# A nanobody against a Ner winged helix-turn-helix domain

The starting design is a 124-residue nanobody that sits with CDR2 and CDR3 against its target, a Ner winged helix-turn-helix DNA-binding domain-containing protein from Syntrophaceae. All structures and outcomes here are model predictions, untested by experiment.

Target: MTPGQIKGALSDNGYTQKSLAREIRRSENSVSRTIHRQMVSDYVMRAIAERIGKPPQEVFPEYYLQPPKRSTSKVIKSRKGVPR

Starting design: QVQLVESGGSLVQPGGSLRLSCAASGRTDSIKAMGWFRQAPGKEREFVAAINLSNGYTNYADSAKGRFTLSRDNTKNTVYLQMNSLKPDDTAVYYCAASTWYSIKGREDLYKYWGQGTQVTVSS

Predicted starting complex, target first:
Amino acid sequence: MTPGQIKGALSDNGYTQKSLAREIRRSENSVSRTIHRQMVSDYVMRAIAERIGKPPQEVFPEYYLQPPKRSTSKVIKSRKGVPR
Amino acid sequence: QVQLVESGGSLVQPGGSLRLSCAASGRTDSIKAMGWFRQAPGKEREFVAAINLSNGYTNYADSAKGRFTLSRDNTKNTVYLQMNSLKPDDTAVYYCAASTWYSIKGREDLYKYWGQGTQVTVSS
Repeated sequence: MTPGQIKGALSDNGYTQKSLAREIRRSENSVSRTIHRQMVSDYVMRAIAERIGKPPQEVFPEYYLQPPKRSTSKVIKSRKGVPR
Repeated sequence: QVQLVESGGSLVQPGGSLRLSCAASGRTDSIKAMGWFRQAPGKEREFVAAINLSNGYTNYADSAKGRFTLSRDNTKNTVYLQMNSLKPDDTAVYYCAASTWYSIKGREDLYKYWGQGTQVTVSS
């Protein structure tokens, strides 16, 4: 999602960057920088996604995509890769 | 692990009012939003309204705007749907739903827990 799309989706769910920052105990600046891709924070990205109602892979695809190391059929659905 | 119990469904005349209640019990600390869906006979279940339990922000379907009001109890996991100016088209089973997401979008896949439903009938 673009920064504008993220801000709009937060607003649709009753959140400003300030009110989100307060709720997750982070600075407003950290929230703003995360939205604008000027900072990478897994915690803040997941918090944004939770409030939008989308997985973080949809909101921030560039940070949650990983190149396949080796594709195996038994772990296609697993992201952790620990079968036992 | 969360149970939702609806109440207040009844038979009312067109133009009448009704208040639905939904009480959540169990592991209610995981619930972030609550809302209402409805299903009329032969129709798909549709979104009515939802409330963010943290900040009190609400979202209404177009069919509910201006007629229905969703509210929450301050300290409890109970929500109320005040339905005014009821029409025959509002006849449905009304389902309470609860989400572990803070989002109040009307997507059914956001809502993990569902009540049994309460019948609302608006008949002249």

Numbering runs sequentially along each chain, without an antibody scheme. The binder's CDR2 lies along the target's Asn13, Gly14 and Tyr15 and reaches Glu23. CDR3 covers the target's Glu50 through Lys54 and also meets Asn13 and Asp12, the latter through a salt bridge from binder Lys105. Each mutant is built from and compared with the working design, the best so far.

## Around the target's Asn13 and Gly53

What is the call on p.Ser103Asn: keep, cut or indifferent? Cut; predicted binding worsens greatly. In CDR3, Ser103 hydrogen-bonds to the target's Asn13 and the backbone of Ile52, linking two helices. The mutant has no reliable placement, perhaps because the longer amide cannot fit where the hydroxyl does.

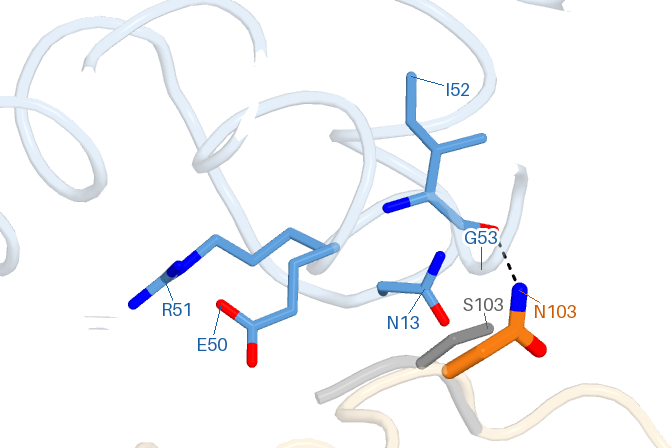
The change p.Ser103Asn near target Asn13 and Ile52, with the old side chain gray, the new one orange and target residues blue. Each close-up shows one of several predicted models, with close polar atoms joined by dashes; the text follows the consensus of the predictions, so the two can differ.

Is the p.Arg107Thr mutant a stronger or weaker binder than the working design? Weaker, by prediction. Arg107 of CDR3 hydrogen-bonds to the target's Gly53 backbone, though it lies near the like-charged Lys54. Threonine removes both the charge and the reach, and the pose becomes uncertain, leaving the cause unclear.

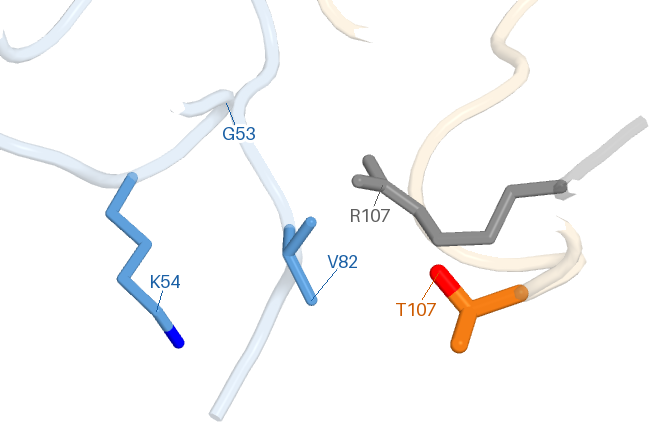
The change p.Arg107Thr with target Gly53 and Lys54.

Which direction does predicted binding move with p.Asn55Tyr? Steeply downward. Asn55 in CDR2 hydrogen-bonds to the backbone of the target's Gly14. No dependable pose emerges with tyrosine, whose ring may be too bulky so close to this loop.

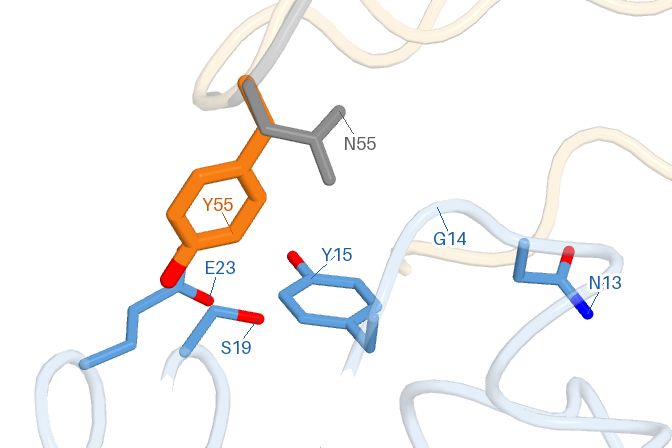
The change p.Asn55Tyr, laid onto the earlier pose, near target Gly14 and Tyr15.

Is predicted binding impaired by p.Leu110Val? Yes, severely. Leu110 of CDR3 rests against the target's Gly53, and the mutant has no settled position. Glycine offers no side chain to meet a partner halfway, so valine may simply be too short.

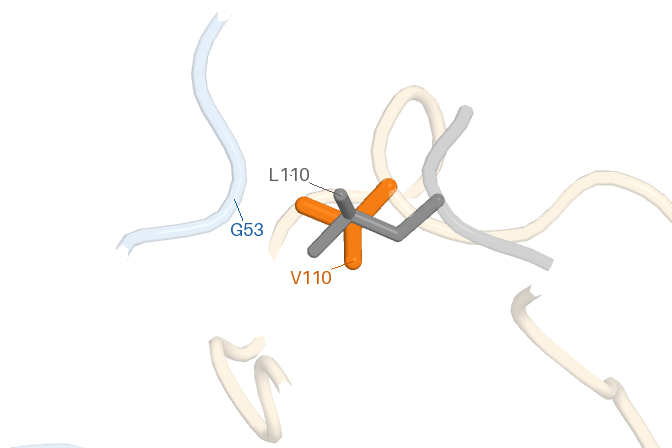
The change p.Leu110Val beside target Gly53.

Is the p.Ile104Val mutant expected to bind worse than the working design? No, far better, and it becomes the working design. This CDR3 position keeps its backbone hydrogen bond to the target's Asn13 but no longer presses against that residue. Elsewhere, Lys32 in CDR1 gains a salt bridge to the target's Glu50. Trimming a methyl group may let the nanobody seat differently, although the local contacts alone do not explain the gain.

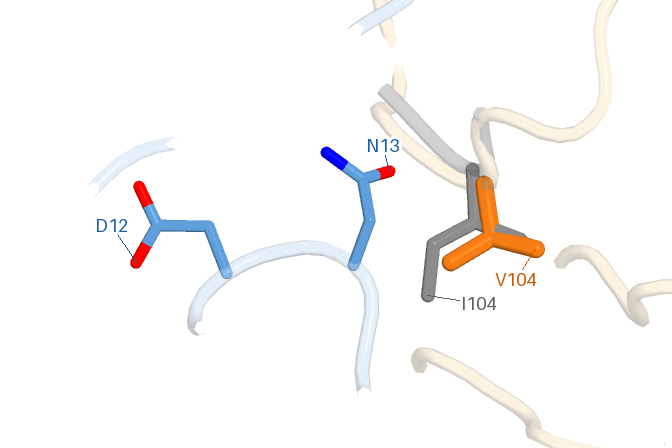
The change p.Ile104Val with target Asp12 and Asn13.

Up, down or flat: predicted binding after p.Ser103Gly? Far down. Glycine lacks a hydroxyl to offer the target's Asn13 and Ile52, and it makes the loop more flexible. The model cannot place the mutant with confidence, suggesting that smallness alone is not enough here.

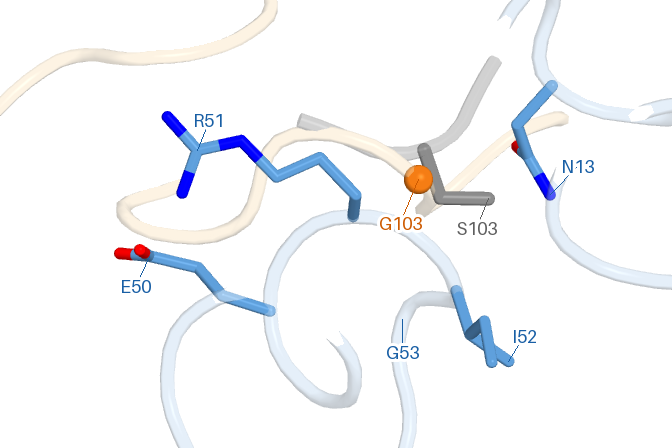
The change p.Ser103Gly near target Asn13 and Ile52.

Keep, cut or indifferent: p.Ser103Asn, now alongside Val104? Cut; predicted binding again falls sharply. Serine's link between the target's Asn13 and Ile52 gives way to an unreliable pose, so the smaller neighbor does not seem to make room for asparagine.

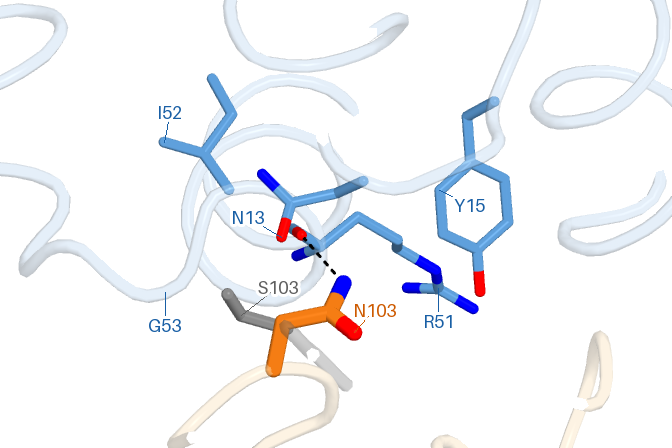
The change p.Ser103Asn with target Asn13, Arg51 and Ile52.

## CDR2 along the target's Gly14, Tyr15 and Glu23

Does p.Tyr57Arg make a stronger or weaker binder? Much weaker, in the model. The binder's Tyr57 lies against the target's Asn13 and Gly14, where a helix gives way to a loop. The mutant has no clear docking position, and a flexible, charged chain probably covers this shallow surface less well than a flat ring.

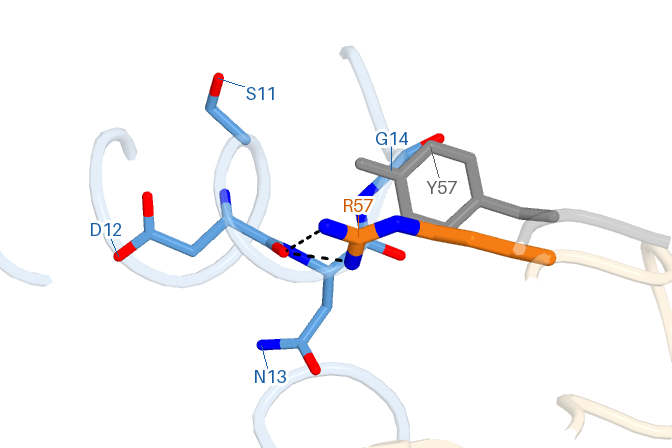
The change p.Tyr57Arg near target Asn13 and Gly14.

Which way does computed binding move with p.Asn52Thr? Well downward. The binder's Asn52 hydrogen-bonds to the target's Tyr15, whereas threonine only grazes it. The salt bridge from binder Lys32 to target Glu50 also disappears. Threonine is polar, but apparently lacks the amide's reach.

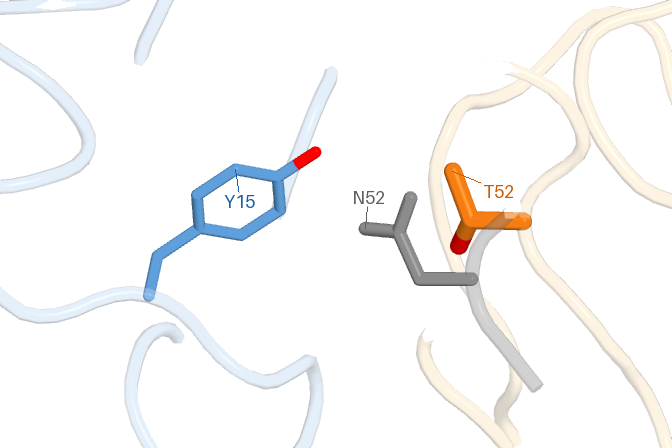
The change p.Asn52Thr beside target Tyr15.

Is predicted binding impaired by p.Asn55Thr, p.Tyr57Lys and p.Val104Ile together? Yes, heavily, and the pose is uncertain. The mutant replaces the Asn55 amide, which in the working design hydrogen-bonds to the target's Tyr15, and removes the ring over Asn13 and Gly14. It also restores the isoleucine that fared worse beside Asn13. Any of these could contribute.

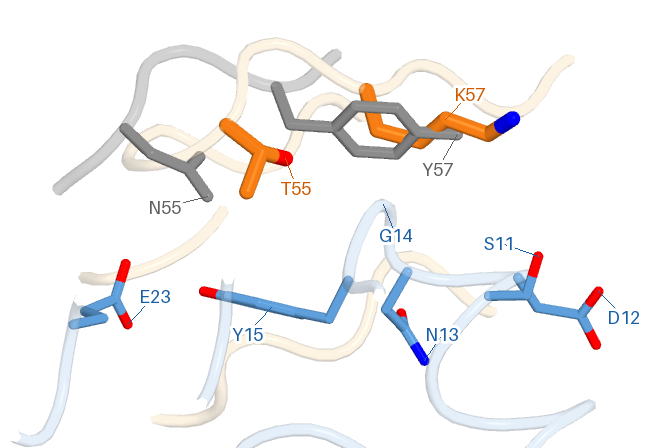
The changes p.Tyr57Lys and p.Asn55Thr near target Asn13, Gly14 and Tyr15.

Is the p.Ser54Arg mutant a worse binder by prediction? No, it is better, and the change is carried forward. The binder's Ser54 only brushes the target's helical Glu23 at this stage. Arginine lies along that residue, forms a salt bridge with it and hydrogen-bonds to its backbone, while binder Trp101 gains contact with target Ala49. Pairing with the acid seems to outweigh the nearby positive charge of the target's Arg51.

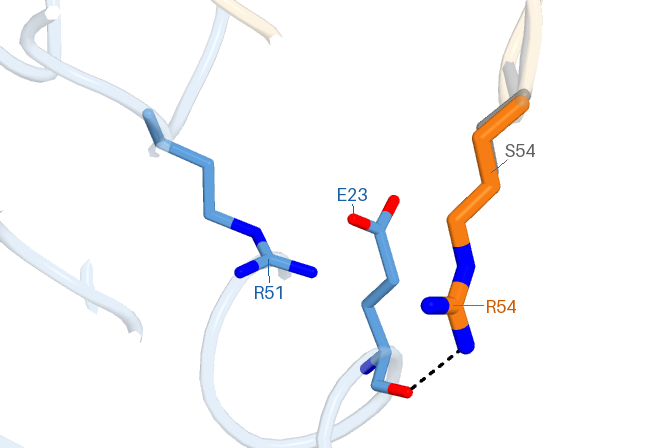
The change p.Ser54Arg with target Glu23 and Arg51.

## CDR3 on the Glu50 helix, and the neighboring CDR2

Up, down or flat: modelled binding after p.Thr100Ser, p.Tyr102Pro and p.Leu110Phe? Far down, with no trustworthy pose. In the working design, Thr100 skims the target's Glu50 and Leu110 meets Gly53. Tyr102 lies on Glu50 and Arg51 and makes a backbone-to-backbone hydrogen bond with Glu50. Proline is a plausible culprit, since it lacks a backbone NH and constrains the loop, but its effect is not isolated.

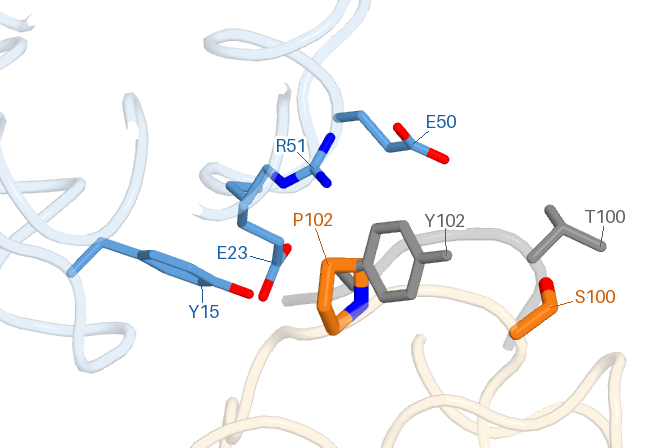
The changes p.Tyr102Pro and p.Thr100Ser near target Glu50 and Arg51.

What is the call on p.Tyr102Ser: keep, cut or indifferent? Cut; predicted binding worsens. Serine still hydrogen-bonds to the target's Glu50 and touches Arg51, but the close packing against Glu50 goes. Elsewhere, binder Lys32 stops leaning on Glu50, Trp101 leaves Ala49, and Arg54 loses its bond to the Glu23 backbone. A small polar group seems a poor substitute for bulk over this helix.

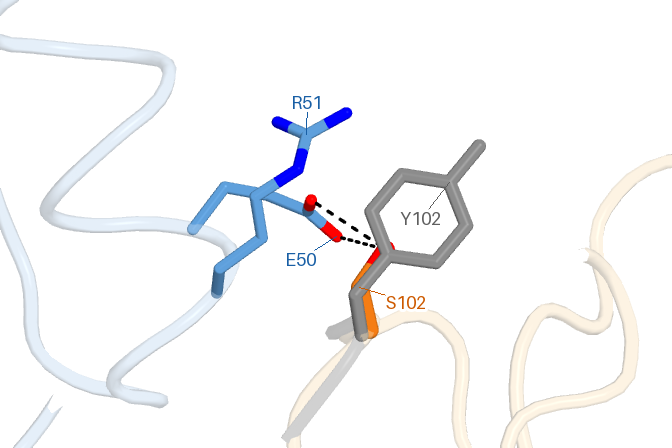
The change p.Tyr102Ser with target Glu50 and Arg51.

Is a mutant with p.Asn55Thr, p.Tyr57Arg and p.Trp101Tyr stronger or weaker? Far weaker, as modelled, and its placement is doubtful. It alters the binder's contacts with the target's Tyr15 and with Asn13 and Gly14, and shrinks the ring spanning Ala49, Glu50, Gly53 and Lys54. Arginine at 57 is already costly alone, so little can be inferred about the other changes.

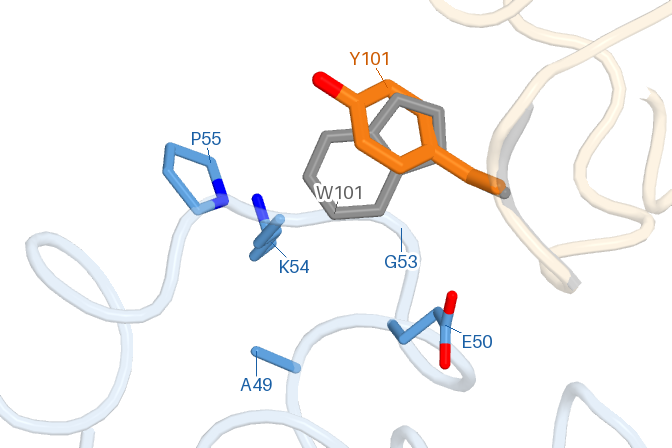
The change p.Trp101Tyr, laid onto the earlier pose, near target Ala49, Glu50, Gly53 and Lys54.

Which direction does predicted binding take with p.Tyr57Ser, p.Trp101Tyr and p.Leu110Glu? Sharply downward, without a convincing pose. Serine strips the cover from the target's Asn13 and Gly14, tyrosine offers Glu50 and its neighbors a smaller ring, and glutamate brings a charge to the nonpolar contact with Gly53. Their shares of the loss cannot be separated.

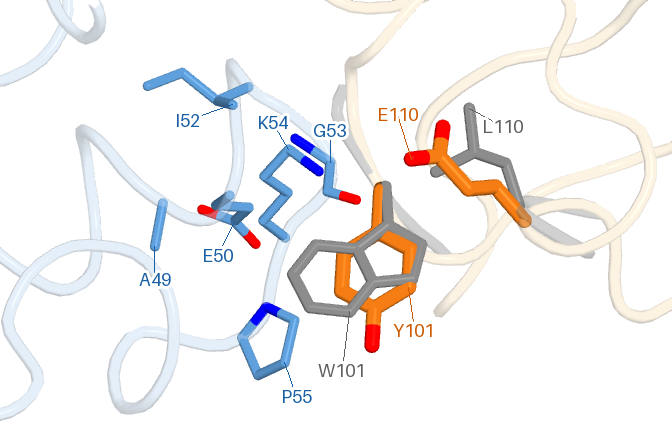
The changes p.Trp101Tyr and p.Leu110Glu, laid onto the earlier pose, near target Glu50, Gly53 and Lys54.

Is computed binding impaired by p.Trp101Thr, p.Tyr102Leu and p.Arg107Ser? Not at all; it is enhanced, and this becomes the working design. Of tryptophan's broad footprint, Thr101 retains only the target's Gly53. Leu102 preserves the backbone bond to Glu50 and the packing against Glu50 and Arg51. Ser107 has no lasting target contact, giving up the Gly53 bond along with the like charge near Lys54. Binder Arg54 also loses its bond to the Glu23 backbone.

Fewer contacts do not readily explain a gain, and no single change can take the credit. Relief of repulsion may help, but threonine at 107 also removes that charge and fares worse, so context probably matters.

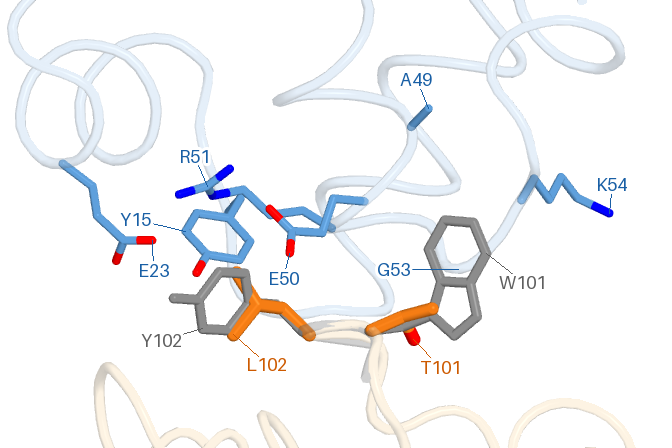
The changes p.Tyr102Leu and p.Trp101Thr with target Glu50, Arg51 and Gly53.

## The contacts with the target's Asn13

Is the p.Tyr57Asn mutant predicted to bind worse than the working design? Yes, much worse, with no well-defined pose. A short amide replaces the ring against the target's Asn13 and Gly14. Since neutral asparagine suffers as charged arginine does, the missing aromatic surface is the likelier explanation.

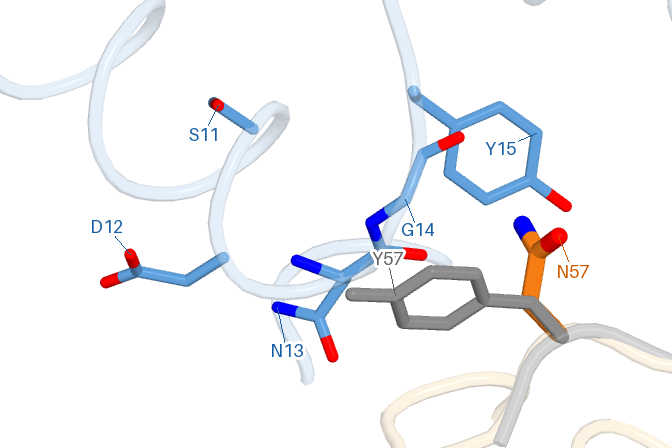
The change p.Tyr57Asn, laid onto the earlier pose, near target Asn13 and Gly14.

Up, down or flat: predicted binding after p.Ser103Thr? Down, by a wide margin. Threonine keeps the hydrogen bond to the target's Asn13 and touches Gly53, but loses the bond to the Ile52 backbone. Its extra methyl may turn the hydroxyl away. Together with asparagine and glycine, this points to a tight site needing a small, precisely placed donor.

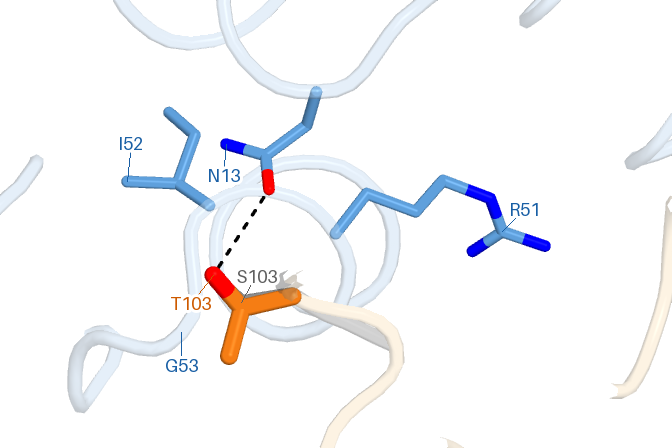
The change p.Ser103Thr with target Asn13, Ile52 and Gly53.

## What this target wants from a binder

The best design carries p.Ser54Arg, p.Trp101Thr, p.Tyr102Leu, p.Ile104Val and p.Arg107Ser. It is predicted to bind far better than the starting design, with a confidently modelled interface.

Final design: QVQLVESGGSLVQPGGSLRLSCAASGRTDSIKAMGWFRQAPGKEREFVAAINLRNGYTNYADSAKGRFTLSRDNTKNTVYLQMNSLKPDDTAVYYCAASTTLSVKGSEDLYKYWGQGTQVTVSS

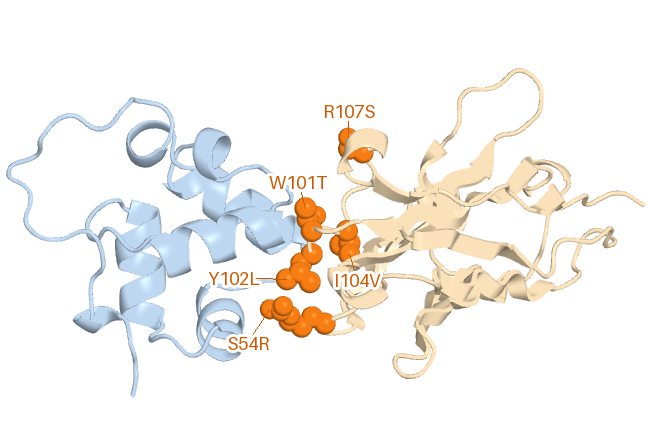
The whole final complex, with the target pale blue, the binder pale orange and side chains that differ from the start as orange spheres.

In CDR3, the predictions favor serine at 103 to link the target's Asn13 and Ile52, and valine over isoleucine at 104. They favor leucine at 110 against Gly53 and a sizable hydrophobic residue at 102, whose backbone pairs with Glu50. Threonine at 101 and serine at 107 are supported only together with Leu102.

In CDR2, they favor asparagines at 52 and 55 for the target's Tyr15, and tyrosine at 57 over Asn13 and Gly14. Positive side chains meet the target's acids: Arg54 with Glu23, Lys32 with Glu50 and Lys105 with Asp12, although only position 54 is probed directly.

The predictions argue against replacing Ser103, removing the ring at 57, shortening 52 or 110, adding bulk at 55, or putting a small polar residue at 102.